Designing a nanobody against HPr

The target is the phosphocarrier protein HPr: MATIKKELVVKNKQGLHARPAALFVQIANKFDSRITVKRDDEEVNGKSIMGILMLGAEKGSSIIIEADGEDANLAMSELERIIMSEEEL

The starting nanobody, numbered sequentially along its chain: QVQLQESGGGLVQPGGSLRLSCIASGRTSSIDAMGWFRQVPGKERTFVSGILLSSGRAYYVNSVKGRFTISRDRAKNTVYLQMNSLKPEDTAVYYCAASDDELDADYWGQGTQVTVSS

Co-folded model of the target and the binder:
């Protein structure tokens, strides 16, 4: 069991909206780890499309991703790629 | 189990206003967020607005900012969407949604039609 927590600045042009949000949730649901995403003092379930879209982190926003479980390292790696990609996904 | 019931849709002229309501019933204690999506026939459902129930912080898609206002009444487990300055492109079925933080589940209402036409 591992708990991985990273603070990331959203670099994706689209932010966590539309396709990047859908991809984030799709990827998060492939892992057994519990995924939590925070912005400011607000926290959402990273596996919920409604939660991620409401959080709506824009490019340049700081977010914290927490992954907790046996596959947490792999989950974090994949989710970070979505957040840090400067290109349209 | 949570049930969502929308109301307030209808036909209105461009520039008009409507107020949508959504009441959550059932086991609502773990609902942490509620909001609105809309769908035009033949297209995917898209986010309109949402509100976190604990803090009251509201979120909007850019196309409705300044025209729509979401609010909540925690005592009644109800959220409202005040839609002002309506445009023909706002015509859609509006769905209420709720997020349950215990069950990793989202709940959806049956939808209410909003038509903006002269």
């Amino acid at each position: 069991m591992a708990t991985i927590k990273k603070e990331l600045v959203v670099k994706n042009k689209q932010g966590l909206h539309a396709r990047p949000a859908a991809l984030f949730v799709q990827i998060a649901n492939k892992f057994d780890s519990r995924i939590t995403v925070k912005r400011d003092d607000e926290e959402v379930n990273g596996k919920s499309i409604m939660g991620i879209l409401m959080l709506g982190a824009e490019k340049g926003s700081s977010i914290i991703i927490e992954a907790d479980g046996e596959d947490a390292n792999l989950a974090m790696s994949e989710l970070e790629r979505i957040i840090m990609s400067e290109e349209e996904l | 189990q949570v049930q969502l019931q929308e109301s307030g849709g209808g036909l209105v002229q461009p520039g008009g206003s409507l107020r949508l309501s959504c009441i959550a019933s059932g086991r609502t204690s773990s609902i942490d967020a509620m909001g609105w999506f809309r769908q035009v026939p033949g297209k995917e459902r898209t986010f309109v607005s949402g509100i976190l129930l604990s803090s009251g912080r509201a979120y909007y898609v850019n196309s409705v900012k300044g025209r729509f206002t979401i609010s909540r009444d925690r005592a009644k487990n109800t959220v409202y969407l005040q839609m002002n300055s309506l445009k023909p492109e706002d015509t859609a079925v509006y769905y209420c949604a709720a997020s349950d933080d215990e069950l990793d589940a989202d709940y959806w209402g049956q939808g209410t039609q909003v038509t903006v036409s002269s």

All structures and outcomes here come from computed models of the complex, not from measurements.

1. The starting design has no reliable placement on HPr, so its CDR2 residue L52 has no contacts to report. What does L52->F do? Result: the mutant ranks far higher and becomes the working design. F52 lies against HPr's strand residues E42 and V44 and helix residue M54. A broad aromatic ring probably covers this largely nonpolar patch better than leucine does.

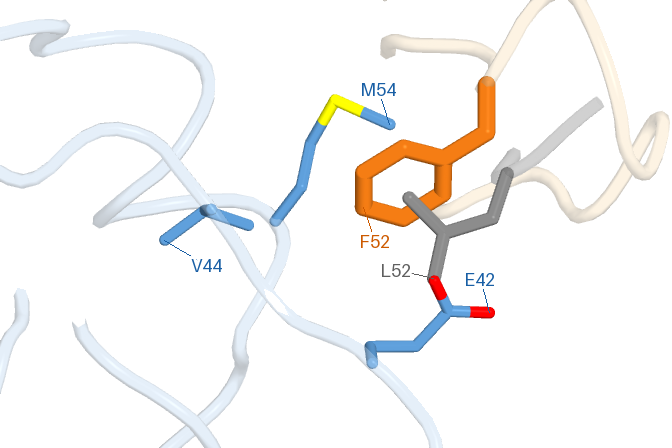
L52->F beside HPr E42, V44 and M54, with the old side chain gray, the new one orange and target residues blue. Only one of the repeated predictions is pictured each time, with dashes for its possible hydrogen bonds; the description keeps to bonds found in a majority of the models.

2. The nanobody's D32 in CDR1 has no stable partner, F52 covers HPr E42, V44 and M54, and D101 in CDR3 grazes HPr N45. How does D32->N + F52->E + D101->G fare? Result: it ranks far lower, with no dependable pose. The swaps are not separated, but glutamate at 52 is the likely culprit, putting negative charge beside HPr E42 and nonpolar side chains.

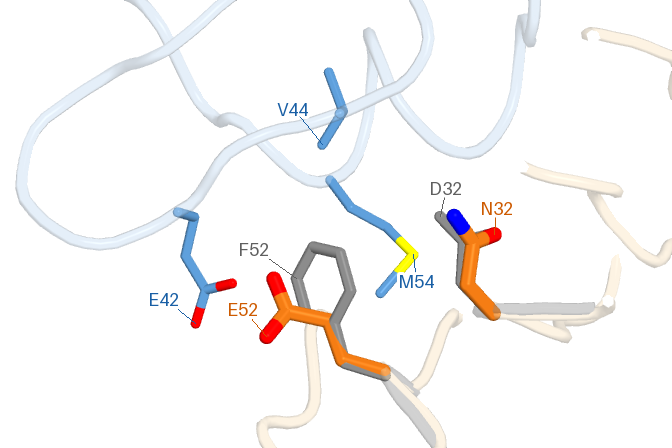
F52->E and D32->N laid onto the earlier pose, with HPr E42, V44 and M54.

3. R57 in CDR2 rests against HPr E42. What follows from R57->K, which keeps the positive charge? Result: the ranking falls much lower, and the binder no longer settles into a clear pose. The contacts do not explain why such a mild swap costs so much.

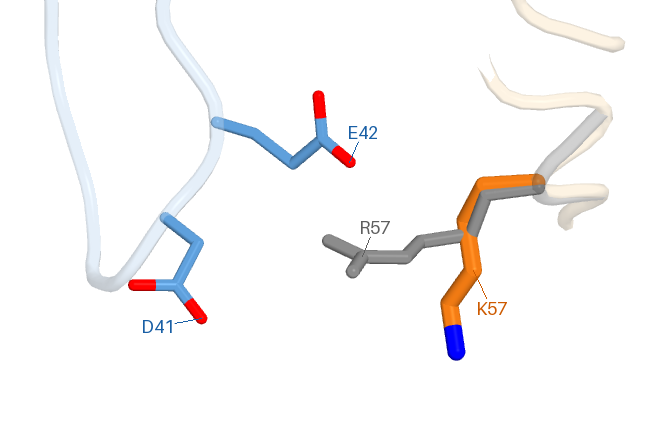
R57->K laid onto the earlier pose, near HPr D41 and E42.

4. A33 in CDR1 leans on HPr M54. What happens when A33->G removes its methyl group? Result: this mutant ranks lower. G33 only brushes HPr M50 and M54, and the backbone of binder D100 loses its hydrogen bond to HPr N45, though new contacts appear elsewhere. Glycine may pack less well and loosen the loop.

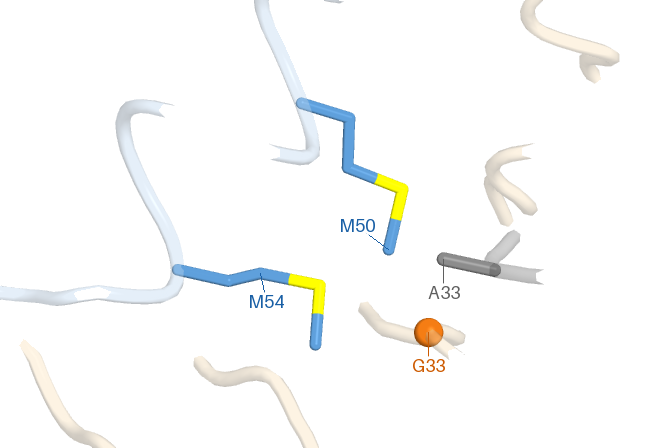
A33->G with HPr M50 and M54.

5. G50 in CDR2 skims HPr M54, R57 meets HPr E42, and D104 in CDR3 forms a salt bridge with HPr K47. Where does G50->A + R57->S + D104->S land? Result: lower than the working design. A50 packs against M54 and S57 hydrogen-bonds to E42, but the salt bridge goes. The pose also shifts, breaking hydrogen bonds to HPr N45 and S48. No single swap can be blamed.

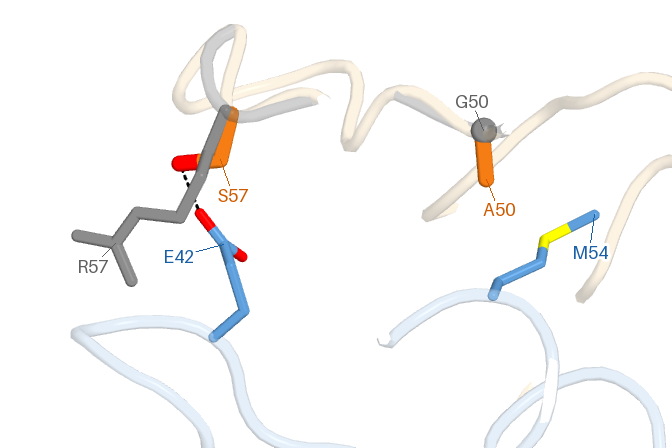
R57->S and G50->A near HPr E42 and M54, with the old binder laid onto the new pose.

6. Y59 in CDR2 contacts HPr M54, D101 is barely in reach of HPr N45, and D104 pairs with HPr K47. What comes of Y59->R + D101->S + D104->K? Result: the mutant ranks higher, and all three swaps carry forward. R59 hydrogen-bonds to the backbone of HPr M54 and L55 and packs along M54 to G56. Those bonds may outweigh the like charges now paired, R59 with HPr R39 and K104 with HPr K47, though the swaps share the credit.

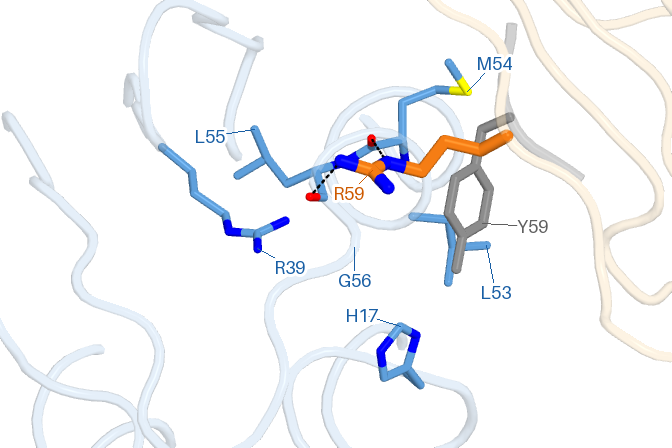
Y59->R among HPr R39, M54, L55 and G56.

7. D106 in CDR3 hydrogen-bonds to HPr S48 and to the backbone of I49 and M50, two nonpolar helix residues. How does D106->F compare? Result: it ranks far lower. F106 packs against I49 and M50 but makes none of those bonds. The carboxylate probably caps backbone NH groups at the start of the helix, which a phenyl ring cannot do.

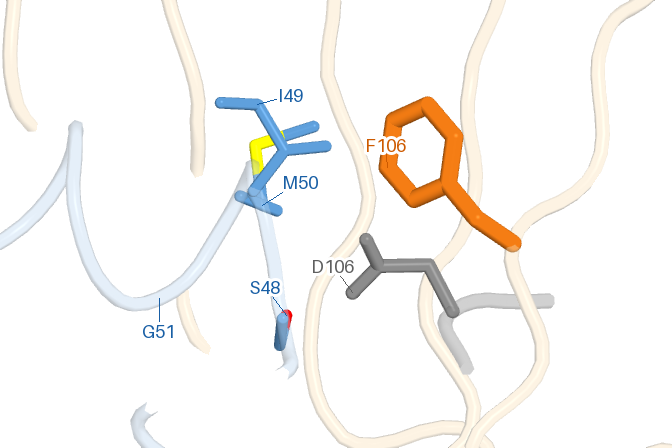
D106->F with HPr S48, I49, M50 and G51.

8. F52 sits on HPr E42, V44 and M54, R59 bonds to the HPr backbone, and S99 in CDR3 hydrogen-bonds to HPr S48. What is the effect of F52->W + R59->Y + S99->A? Result: a lower ranking. W52 keeps the packing and adds hydrogen bonds to E42 and the M54 backbone, while Y59 and A99 only pack. The polar contacts lost at 59 and 99 may matter more than those gained.

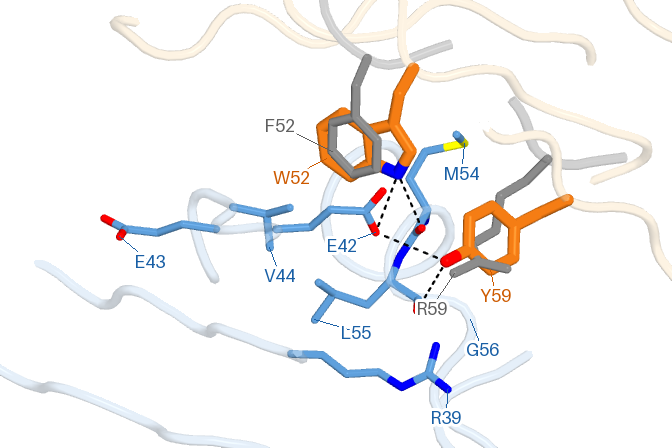
R59->Y and F52->W with HPr E42, V44, M54, L55 and G56.

9. The nanobody's D32 lightly touches HPr E43. In CDR3, E102 grazes HPr R34 and N45, and L103 bonds to N45 through its backbone. What does D32->N + E102->Y + L103->I bring? Result: it ranks higher and is the new working design. N32 hydrogen-bonds to the E43 backbone, Y102 packs against R34, and I103 just brushes N45. Tyrosine suits the flat face of an arginine, but its contribution is not isolated.

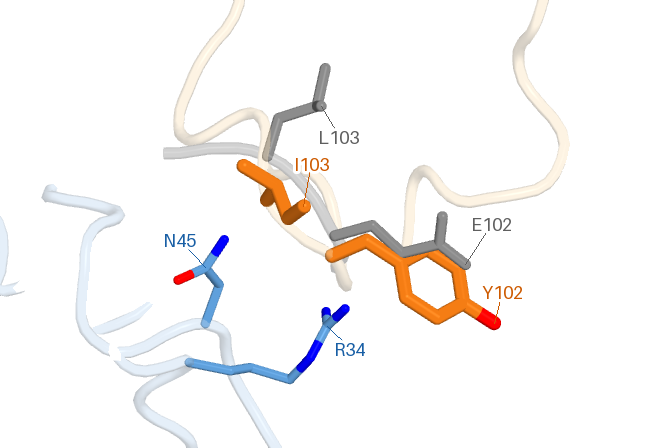
E102->Y and L103->I beside HPr R34 and N45.

10. A105 in CDR3 presses against HPr's loop residue K47. What does A105->G change? Result: the mutant ranks higher, so the glycine stays. Its backbone hydrogen-bonds to HPr N29 and to the K47 backbone. Neighboring K104 gains a bond to the N29 backbone and a salt bridge with HPr D32, while binder N32 loses its bond. Dropping the methyl probably lets the loop draw closer.

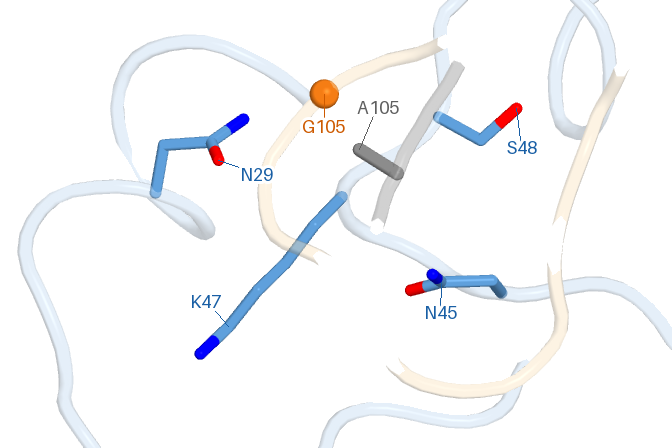
A105->G with HPr N29, N45, K47 and S48.

11. R57 still lies against HPr E42. How does the uncharged, branched R57->I do? Result: it ranks about level and is not kept. I57 hardly reaches HPr E42 or M54. Positive charge therefore seems unnecessary here, although lysine fared badly in an earlier working design.

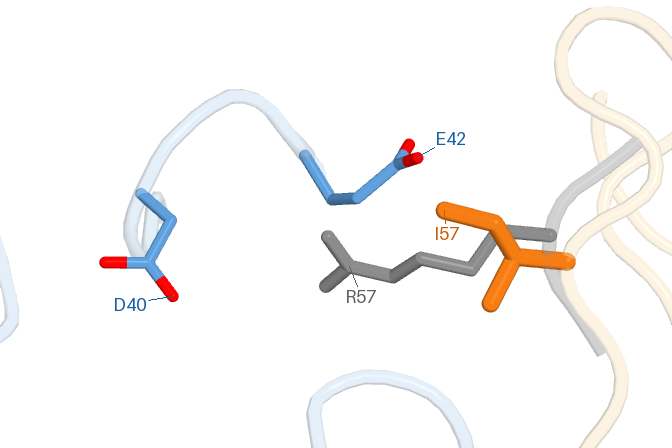
R57->I near HPr D40 and E42.

12. S101 makes only glancing contact with HPr R34 and N45. What does the longer side chain of S101->Q do? Result: the ranking is essentially unchanged, and serine remains. Q101 touches the same residues just as lightly, suggesting that this position lies at the rim of the interface.

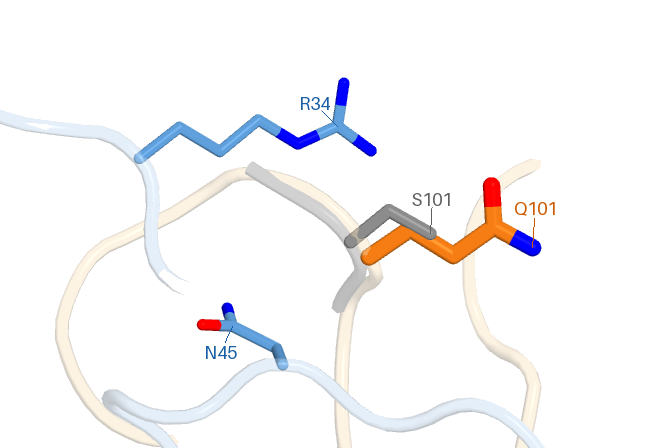
S101->Q with HPr R34 and N45.

13. The nanobody's G50 skims HPr M50 and M54, F52 covers HPr E42, V44 and M54, and S101 grazes HPr R34 and N45. What about G50->M + F52->N + S101->Q? Result: this one ranks far lower. The new methionine packs against HPr M50, L53 and M54, but framework F47 loses its hold on both target methionines, and N52 retains only M54. Since Q101 alone is neutral, crowding at 50, the lost ring at 52, or both are the likely cause.

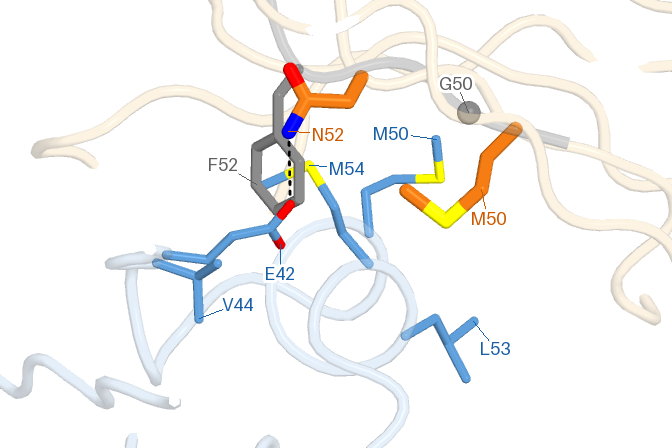
F52->N and G50->M with HPr E42, V44, M50, L53 and M54.

14. I51 in CDR2 has only faint contact with HPr M50 and M54. What happens on trimming it with I51->A? Result: the mutant ranks much the same and is set aside. A51 keeps the faint contacts, though binder S55 loses a hydrogen bond to HPr E42. The isoleucine appears to add little to the interface.

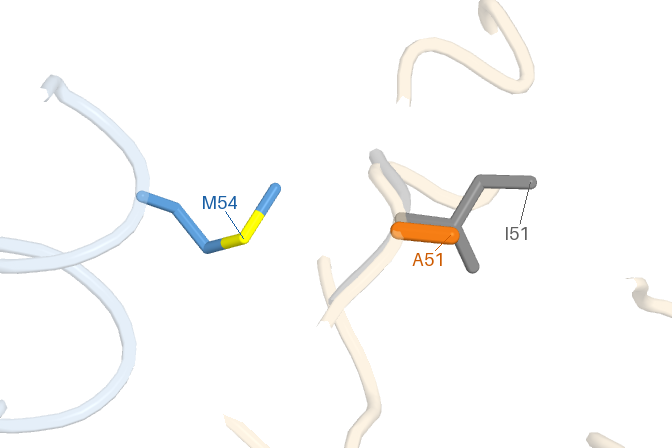
I51->A near HPr M54.

15. S99 hydrogen-bonds to HPr S48 and packs against HPr M50. How does the bulkier S99->Y fare? Result: it ranks lower. Y99 spreads over HPr V44, N45, S48, M50 and G51, but the S48 bond disappears, as does the bond from G105 to HPr N29. A small hydroxyl side chain seems to serve better than broader packing.

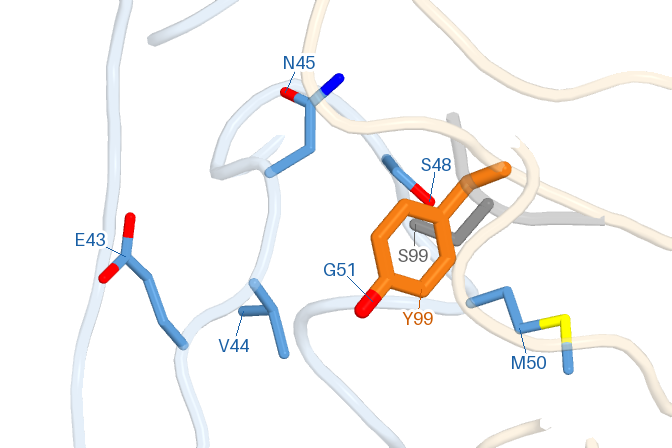
S99->Y among HPr V44, N45, S48, M50 and G51.

16. G50 lies just off HPr M50 and M54, S101 brushes HPr R34 and N45, and Y102 rests on R34. Where does G50->S + S101->D + Y102->F come out? Result: far lower. S50 hydrogen-bonds to the M54 backbone, but D101 merely grazes HPr E43 and F102 finds no lasting partner. Binder F47 and S99 both slip off HPr M50. Added bulk at 50 or the lost R34 contact could be responsible.

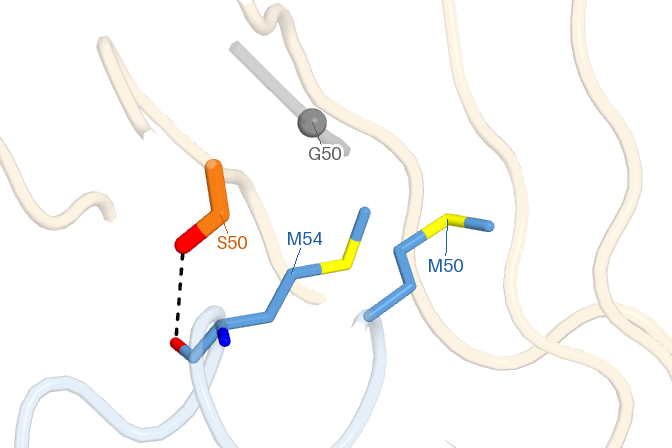
G50->S with HPr M50 and M54.

17. The nanobody's M34 in CDR1 scarcely meets HPr M50. What does M34->L do? Result: it ranks about the same, so methionine stays. L34 is equally marginal, as expected of a position that usually points into the nanobody core.

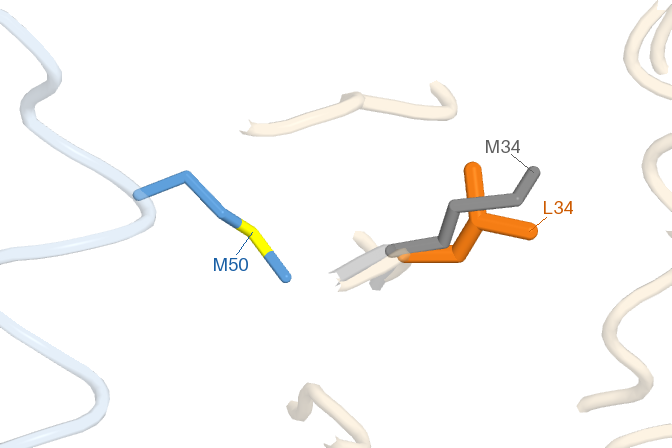
M34->L near HPr M50.

18. S101 touches HPr lightly, G105 makes backbone bonds to HPr N29 and K47, and D106 bonds to HPr S48, I49 and M50. What is the outcome of S101->G + G105->Y + D106->E? Result: the mutant ranks far lower. E106 preserves aspartate's contacts, and G101 still grazes HPr N45. Y105 packs against N45 and K47 but loses both backbone bonds, while Y102 leaves HPr R34. The large ring probably pushes the loop away, though it is not tested alone.

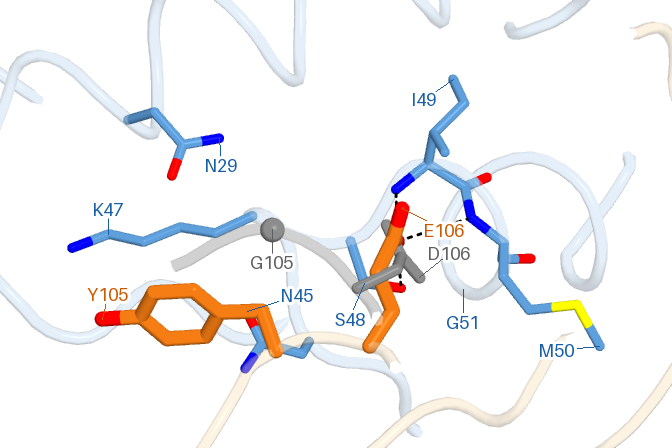
D106->E and G105->Y with HPr N29, N45, K47, S48, I49 and M50.

The best design is mutant 10, which ranks far higher than the start and has a confidently predicted interface. It carries D32->N + L52->F + Y59->R + D101->S + E102->Y + L103->I + D104->K + A105->G.

Its sequence is: QVQLQESGGGLVQPGGSLRLSCIASGRTSSINAMGWFRQVPGKERTFVSGIFLSSGRARYVNSVKGRFTISRDRAKNTVYLQMNSLKPEDTAVYYCAASDSYIKGDYWGQGTQVTVSS

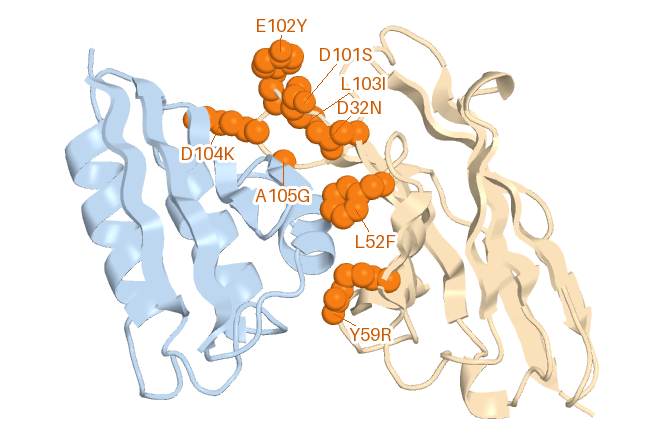
The final complex, with HPr pale blue, the nanobody pale orange and side chains that differ from the start as orange spheres.

The predictions favor a binder that covers HPr's nonpolar helix surface with aromatic side chains. Framework F37, F47 and W108 lie over HPr I49, M50, L53 and M54, while F52 spans HPr E42, V44 and M54. Around this patch they favor well-placed polar groups: a carboxylate at 106 for HPr S48 and the I49 and M50 backbone, serine at 99 for S48, and glycine at 105 so that the binder's backbone can reach HPr N29 and K47.

R59 beside HPr M54 and G56, Y102 on HPr R34 and K104 near HPr D32 also appear useful, though each arrives with other swaps. Binder positions 34, 51 and 101 tolerate the single swaps tried, and 57 accepts isoleucine.

The models argue against aromatic rings at 99 and 106, glycine at 33 and lysine at 57. With less certainty, since these come only in combinations, they disfavor polar replacements for F52, anything larger than glycine at 50, and a bulky residue at 105. On this target, extra packing tends not to pay in the predictions when it displaces a hydrogen bond to HPr S48 or the nearby backbone.